# A minibinder for citrate lyase holo-[acyl-carrier protein] synthase

The target was citrate lyase holo-[acyl-carrier protein] synthase from Propionibacterium acidifaciens, or possibly one domain of it.

Target sequence: MGRQPGAGVLVVGRRVPHGALPSPIIDSFCLRVVRAMRCRLDGEYGAVHRVCGTYILQFSPGPLETKRMAVRLEQDLWYGFLVDVDVYDGVIPVTRHSLGLPPRSCYVCGSPSKECVVKSRHSRPRTIVKIWISLIGRAILHRARPNGKMRGENSSES

Starting binder sequence: MSEYVEVRMRTKDGETVVFRERAPLPVFASYAYALFRKLGVIRVEFREASPEVRRVFERALRELQ

A model of the two together, with the target as the first chain:
């Protein structure tokens, strides 16, 4: 018996050094990503298991489409740069390369992330500072996004 | 059907992580590949695991070395 439909596994984990953010904050981001993925999977998923700060669940939809959803969430959520959403087709990872996409950029320096992760190129204090600056900036931009065209930007009274 | 595992995982950075989980066997296959890659696991010591789970974890170690 080869690979079975519905044997896909989704893994949502932290993309930060240990202790770089308070655990409740980064765990909340991961859970919000889990919930967003469950919504997009539209009931075609198994129970969620939490393992060492990582969330794992089974899904039924095709692995490539599931990876596309994962990449969109990592990109579109203002905190998504701090979360990894890994997709496995059985034991075979489905990667950004599987979708014809470039590797993920390092949020510290902008270089392809695998070189920074593999070589531990950034000090812990520098990484922490960059995380917070990026997170605050993204939160501000998220709040400032237009709510309606008739107002344009934020109210002049603010 | 679910199986229970208790295993100590030694990472390349010298850390030991105790992993305790109950899950179906196919989920453990994905766990092994995902966790061993993410944590850089170089060896495991089983405290409680079925022969099937042991084979899954040991295959993942062999393939990722």
């Amino acid at each position: 018996m080869g690979r079975q439909p519905g044997a896909g596994v989704l893994v949502v984990g932290r993309r930060v050094p240990h202790g770089a953010l308070p655990s409740p904050i980064i765990d909340s981001f991961c859970l919000r990503v889990v919930r967003a993925m469950r919504c997009r999977l539209d009931g075609e998923y198994g129970a969620v298991h939490r393992v060492c700060g990582t969330y794992i669940l089974q899904f039924s939809p095709g692995p490539l489409e599931t990876k596309r959803m994962a990449v969109r969430l990592e990109q579109d959520l203002w905190y998504g740069f701090l979360v990894d959403v890994d997709v496995y087709d059985g034991v075979i990872p489905v990667t950004r390369h599987s979708l014809g996409l470039p590797p993920r950029s390092c949020y510290v320096c902008g270089s392809p992330s695998k070189e920074c992760v593999v070589k531990s190129r950034h000090s812990r204090p520098r990484t922490i500072v960059k995380i917070w600056i990026s997170l605050i900036g993204r939160a501000i931009l998220h709040r400032a996004r237009p709510n309606g065209k008739m107002r344009g930007e934020n109210s002049s009274e603010s | 059907m679910s199986e229970y595992v208790e295993v100590r995982m030694r990472t390349k950075d010298g850390e030991t992580v105790v992993f305790r989980e109950r899950a179906p066997l196919p989920v453990f296959a994905s766990y092994a590949y995902a966790l061993f890659r993410k944590l850089g696991v170089i060896r495991v010591e089983f405290r409680e695991a079925s022969p099937e789970v042991r084979r899954v974890f040991e295959r993942a170690l062999r393939e990722l070395q």

All structures and binding outcomes here are predictions from modelled interfaces, not measurements.

## Helix 1 against the target's strands and loops

With A29R/S30M, the predicted affinity of the binder for the target rose. Both edits lay in the binder's first helix. A29 had only grazed target V91, whereas the longer arginine rested against it. S30 had touched target V9 and hydrogen-bonded to the backbone of target G90. Methionine gave up that bond but lay across target A7, V9 and G90, a largely nonpolar patch that plausibly suits a flexible, hydrophobic side chain. Farther along the helix, binder L35, R37 and K38 gained contact with target I56, Y88 and V11, respectively. Neither edit could be credited alone, and the pair became the incumbent.

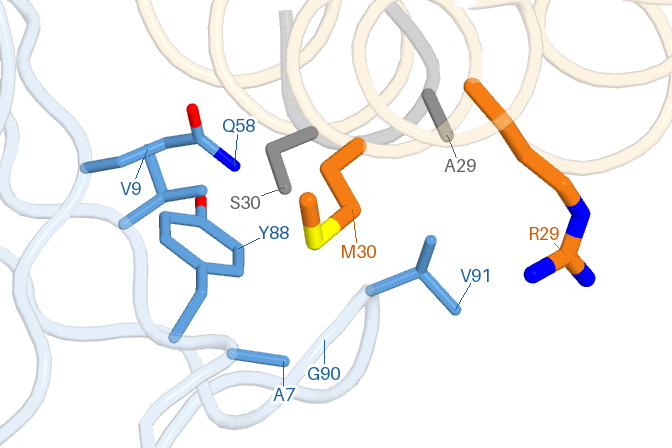
S30M and A29R near target A7, V9, G90 and V91, with old side chains in gray, new ones in orange and target residues in blue. Throughout, dashed lines are the polar contacts of just the one model drawn; the text counts only contacts that most of the models share.

In this binder, K38E was predicted to reduce binding sharply. K38, near the end of helix 1, had lain against target V11 and G13 and formed a salt bridge with target D84. The glutamate variant could not be placed reliably on the target. Reversing the charge beside an aspartate may have been costly in this setting, and the incumbent kept its lysine.

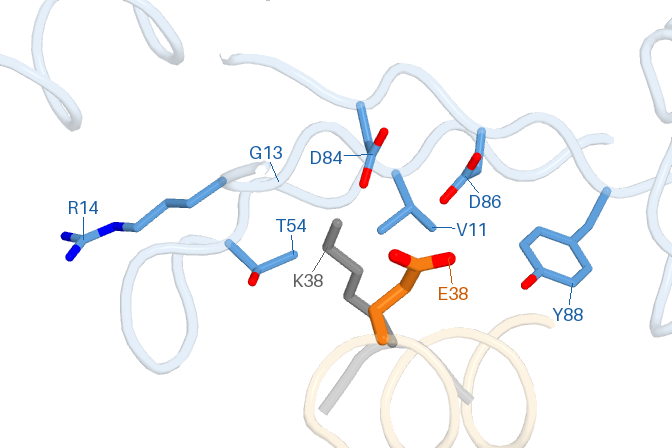
K38E with target V11, G13, D84 and D86.

Predicted binding strength for the E15K/M30R variant was far lower than for the incumbent. E15, on binder strand 2, had only brushed target H18 and C52, while M30 had covered target A7, V9 and G90. No dependable complex emerged. Putting a charge on that nonpolar patch was a reasonable suspect, although the charge reversal at position 15 could also have contributed. Both edits were dropped.

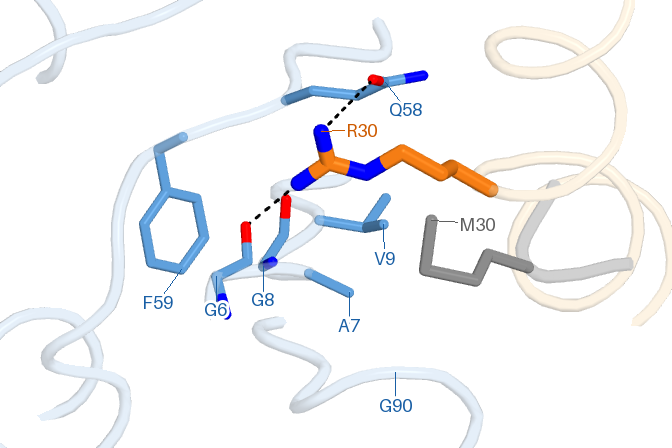
M30R with target A7, G8, V9 and G90.

With Y33V/K38W, the modelled affinity fell steeply, and the design was set aside. Binder Y33 had leaned on target V91, and valine has much less reach. Tryptophan at 38 removed the charge that had paired with target D84 and introduced a bulky ring. The binding mode was too uncertain to show which change mattered more.

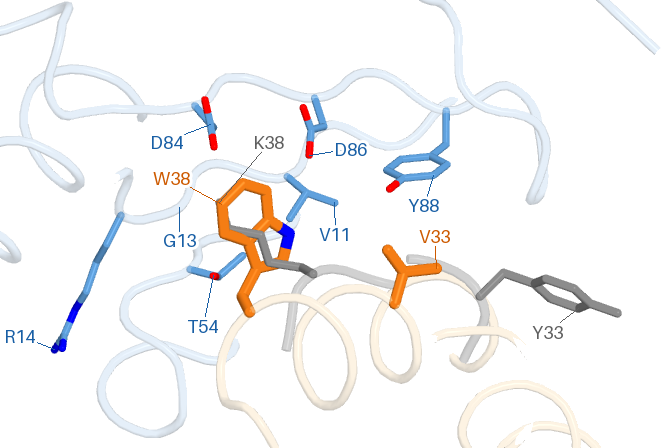
K38W and Y33V, shown with target V11, D84, D86 and Y88.

## Positions on and off the binding face

In this binder, F28L boosted predicted binding. Position 28 belongs to helix 1, but neither phenylalanine nor leucine touched the target consistently. The only contact change noted was a loss, between binder F19 and target V51, so the contacts did not explain the gain. The smaller side chain may have altered how the helix sat within the binder. F28L joined the incumbent.

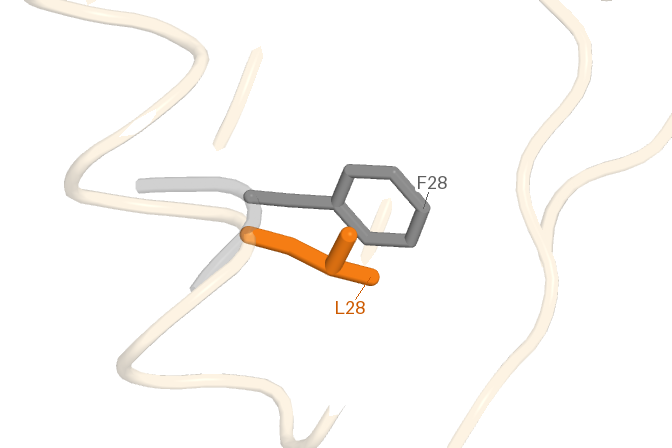
F28L, with no target residue close enough to be drawn.

Binding of the M30N/Y31V variant was computed to be weaker than that of the incumbent. M30 had been touching target G8, V9 and G90, and the shorter, polar asparagine retained V9 and G90 but lost G8. Next along the helix, binder Y31 had spanned target V9, H49 and I56, whereas valine reached only I56. Together the edits covered less of the target, which probably accounted for the decline. Neither was kept.

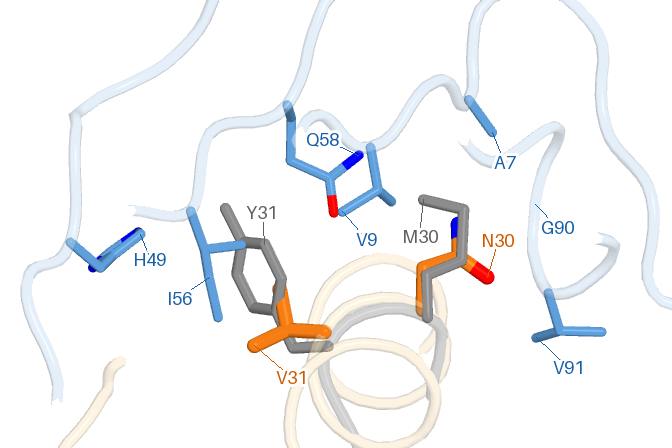
M30N and Y31V with target V9, H49, I56 and G90.

With T16E/K38E/I42V, the expected affinity rose. Binder positions 16 and 42, on strands 2 and 3, had no lasting contact with the target before or after. In the incumbent, K38 had lain against target V11 and T54, with its salt bridge now going to target D86. E38 touched target V11, D86 and Y88 and hydrogen-bonded to Y88, at the price of bringing its negative charge close to D86.

That hydrogen bond may have helped offset the repulsion. Yet K38E alone had fared very badly before F28L was present, so the gain could not be assigned to glutamate itself. Its effect apparently depended on the surrounding sequence, in a way the contacts did not reveal. All three edits were carried forward.

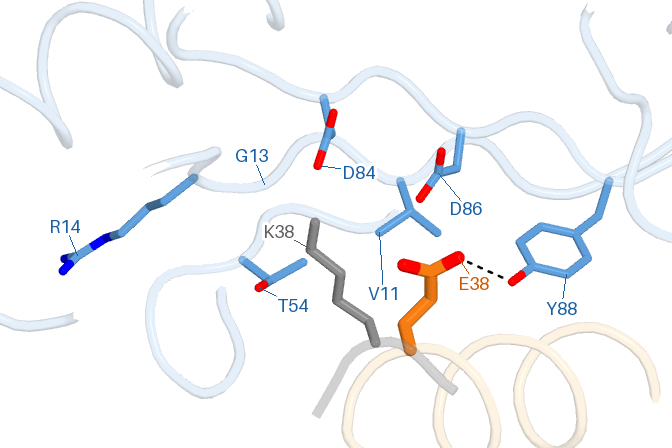
K38E with target V11, T54, D86 and Y88.

In this binder, V27A/Y31F/L35F greatly reduced predicted binding. The edits fell on successive turns of helix 1. V27 had touched target Q58, and L35 had nestled against target V51 and I56. Between them, Y31 had stretched across target H49, I56, L57 and Q58 and hydrogen-bonded to the Q58 backbone. The variant shortened one side chain, enlarged another and removed the tyrosine hydroxyl, and any of these could explain why it found no convincing placement. The incumbent stood.

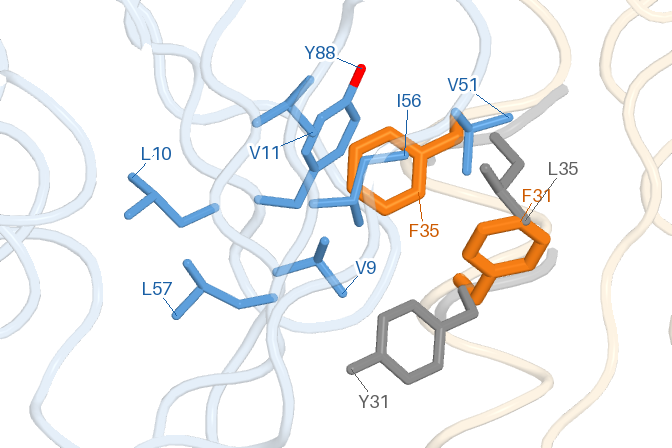
Y31F and L35F, laid onto the earlier design's pose, with target V9, V51, I56 and L57.

Modelled binding strength for the M30Q variant was far below the incumbent's. The methionine had been lying along target G6, A7, G8 and G90, and with glutamine no reliable complex formed. Because the two side chains are similar in length, this single edit pointed to polarity as the problem: an amide is harder to strip of water than a thioether. That reading also fitted the earlier designs carrying arginine or asparagine here. M30 stayed.

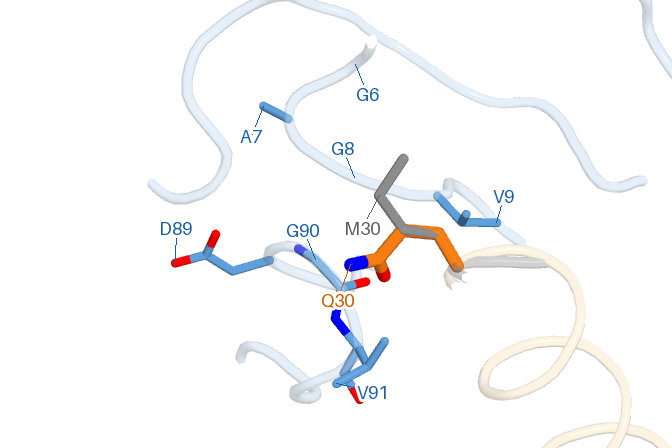
M30Q, laid onto the earlier design's pose, with target G6, A7, G8 and G90.

With E58R, the computed affinity increased. This position is on binder helix 2, and neither residue made a persistent contact with the target. The charge reversal may have acted within the binder or through longer-range electrostatics, but the interface offered no direct explanation. The edit entered the incumbent.

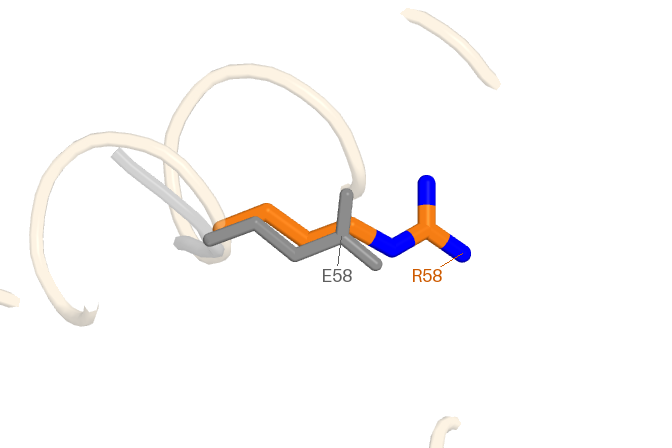
E58R, with no target residue near enough to be shown.

## Helix 1 and its neighbors around target V51 and Y88

In this binder, L35F was expected to weaken binding severely. Leucine had fitted against target V51 and I56, both hydrophobic strand residues, and the phenylalanine variant had no trustworthy binding mode. Since both side chains are nonpolar, the likely difficulty was the size and rigidity of the ring. This edit alone could have been enough to account for the earlier V27A/Y31F/L35F result. Leucine was retained.

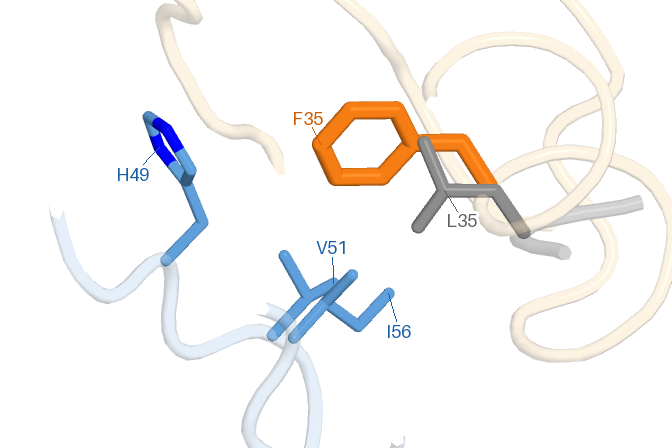
L35F with target H49, V51 and I56.

The V27S/L35I/E38H variant seemed, by prediction, to bind far more weakly than the incumbent. Serine barely reached target Q58, where valine had sat firmly. Isoleucine kept target I56 but lost V51, suggesting that even a change in branching matters at position 35. Histidine kept target V11 and replaced the like-charge approach to D86 with a hydrogen bond, but it lost the contact and bond with target Y88.

The losses spread to unedited residues. Binder M30 left target G8, and binder Y31 lost both target L57 and its bond to the Q58 backbone. The helix appeared to have loosened along its length despite the relief of one repulsion, and the edits were discarded.

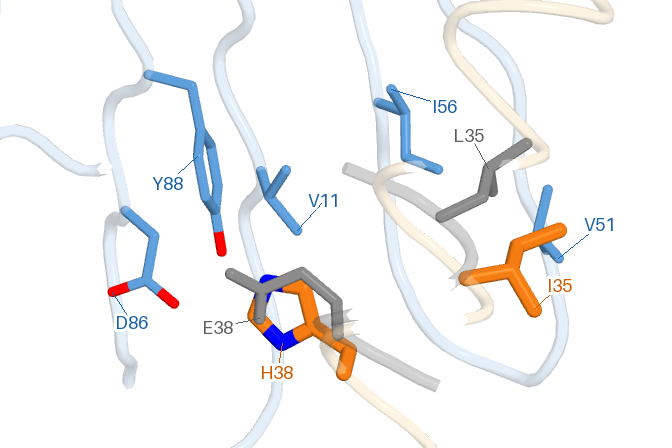
E38H and L35I with target V11, V51, I56, D86 and Y88.

With E21T/E38W/L39S, predicted affinity dropped sharply. E21, on binder strand 2, had touched and hydrogen-bonded to target H49, which the shorter threonine might not reach. Tryptophan replaced the glutamate that bonded to target Y88, and serine removed the leucine's hydrophobic cover from target V51. The variant could not be positioned with confidence, so the three effects stayed entangled and none of the edits was adopted.

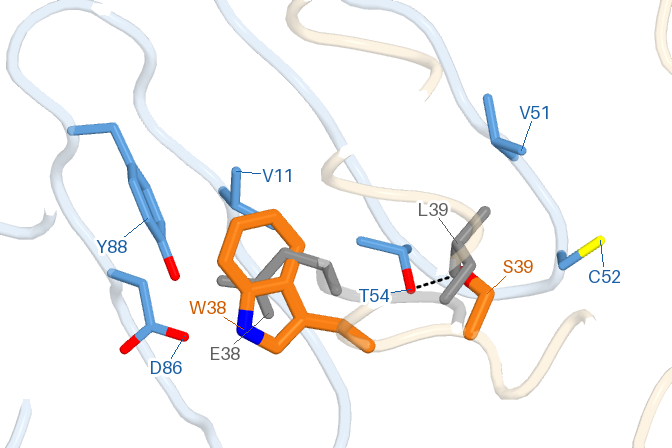
E38W and L39S with target V11, V51, D86 and Y88.

In this binder, F19S/A34F cut modelled binding drastically. F19, on strand 2, had rested on target H49, and serine offered little to replace its ring. A34 had sat against target V9 and Y88, where the helix comes close enough for a methyl group to make contact. Phenylalanine may have been too large for that gap, though no reliable structure was available to check. The incumbent was unchanged.

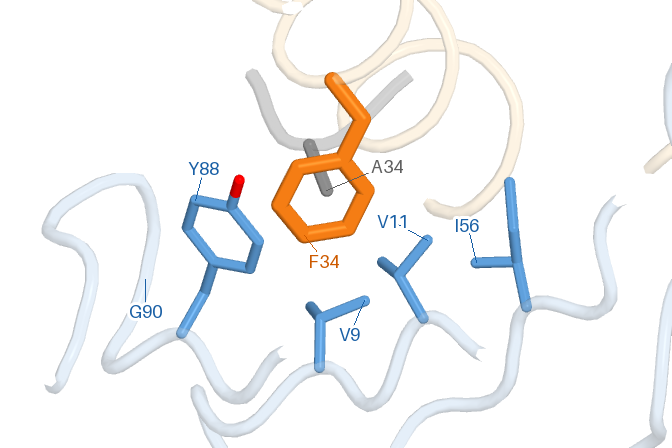
A34F with target V9, V11, I56 and Y88.

## Strand 2 beside target H49, V51 and C52

Predicted binding strength for the E15Q/V17G/V18I variant was higher than for the incumbent. Glutamine touched target C52 as glutamate had. V17 had pressed against target V51 and C52, which glycine only skimmed, and I18 just reached V51, where V18 had made no regular contact.

The clearer gains were elsewhere. Binder R20 formed a backbone hydrogen bond to target H49, and binder L39 extended its contacts to target C52 and T54. Removing the valine side chain may have let the strand and the helix end settle closer, although no design tested V17G alone. The three edits became part of the incumbent.

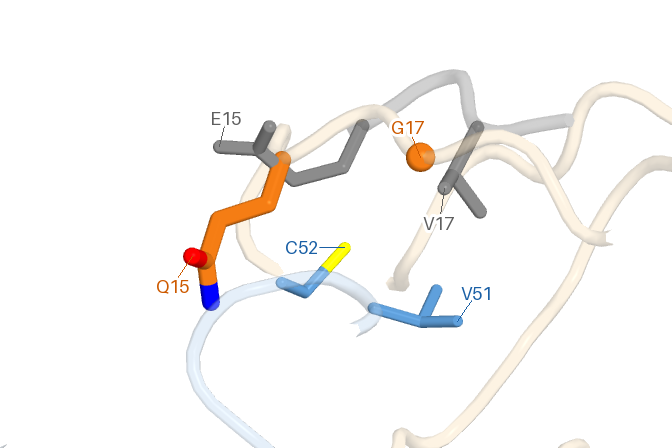
V17G and E15Q with target V51 and C52.

With E21W, the expected affinity fell a long way. The glutamate had both lain against target H49 and hydrogen-bonded to it. Tryptophan is much bulkier and cannot accept a hydrogen bond as a carboxylate does, which may be why the variant found no stable placement. E21 was kept.

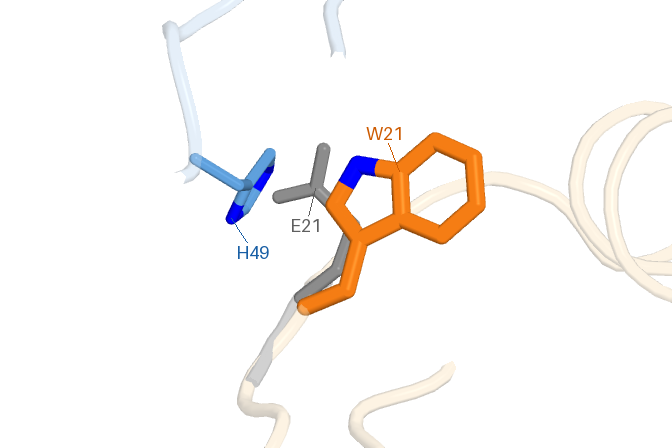
E21W, laid onto the earlier design's pose, with target H49.

In this binder, F19T was computed to reduce binding heavily. Phenylalanine had rested on target H49, whereas threonine made no consistent contact and the binder adopted a different pose. The ring therefore seemed to help fix the binder's orientation, which also fitted the F19S/A34F result. The edit was rejected.

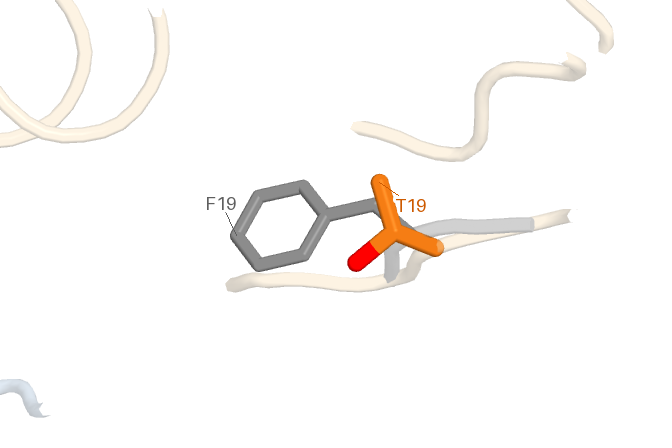
F19T, with the old binder laid onto the new pose and no target residue close enough to be drawn.

Predicted binding strength for the E16D/F19L variant was much lower than for the incumbent. Binder E16 had only brushed target C52, while F19 had supplied the ring against target H49. The variant gave no credible complex. Given the other substitutions at 19, leucine was the likelier cause, hinting that hydrophobicity without the ring's shape was insufficient. An effect of E16D could not be excluded, and both edits were dropped.

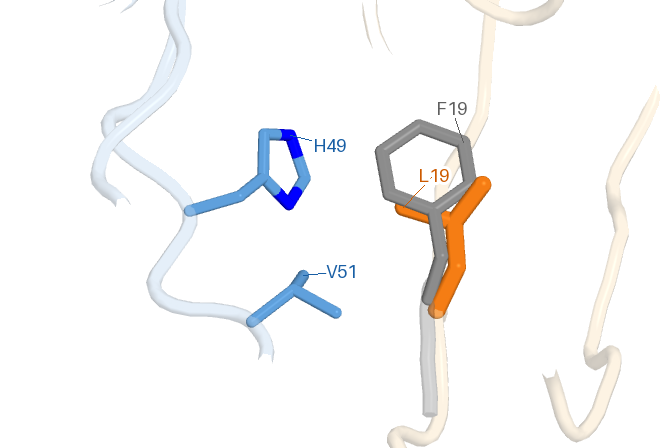
F19L, laid onto the earlier design's pose, with target H49 and V51.

## The assembled interface

The best design overall was the incumbent established by E15Q/V17G/V18I. Relative to the start it carried E15Q/T16E/V17G/V18I/F28L/A29R/S30M/K38E/I42V/E58R. It was predicted to bind far better than the starting binder, and its interface was modelled with confidence.

Final binder sequence: MSEYVEVRMRTKDGQEGIFRERAPLPVLRMYAYALFRELGVVRVEFREASPEVRRVFRRALRELQ

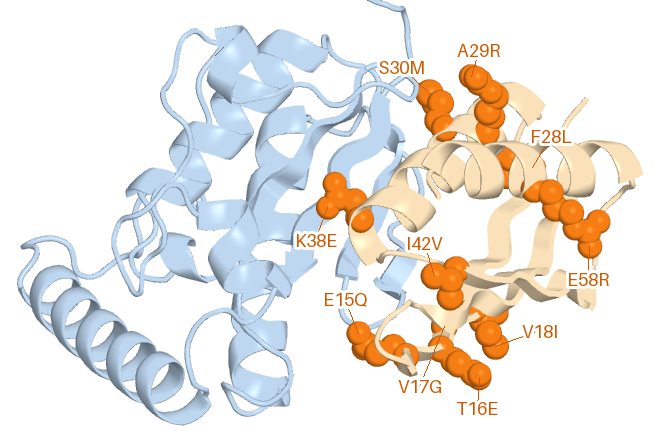
The whole final complex, with the target in pale blue, the binder in pale orange and side chains that differ from the start as orange spheres.

## What this target wants from a binder

The predictions favored a closely fitted, largely hydrophobic face on helix 1. The firmest evidence was for a flexible nonpolar methionine at binder position 30, against target A7 and G90, and for leucine at 35, against target V51 and I56. Glutamine at 30 and phenylalanine at 35 were each very costly alone. Combined edits also supported keeping binder V27 at target Q58, Y31 across target H49 and I56 to Q58, a small A34 at target V9 and Y88, and L39 over target V51, C52 and T54.

At the rim, the favored design placed long side chains, binder R29, Y33 and R37, around target Y88, V91 and P93. Position 38 accommodated lysine or glutamate depending on the rest of the sequence, so nearby target aspartates did not by themselves dictate its charge. Both designs with tryptophan there fared very poorly.

On strand 2, the predictions favored surrounding target H49 with an aromatic F19, a backbone hydrogen bond from R20 and a hydrogen-bonding E21. Glycine at 17, with Q15 and I18, may have allowed that closer approach. Away from the interface, L28 and R58 each improved predicted binding for reasons the contacts left open. Overall, the models argued against polar replacements for M30, added bulk at 21, 34 or 35, and loss of the rings at 19 and 31.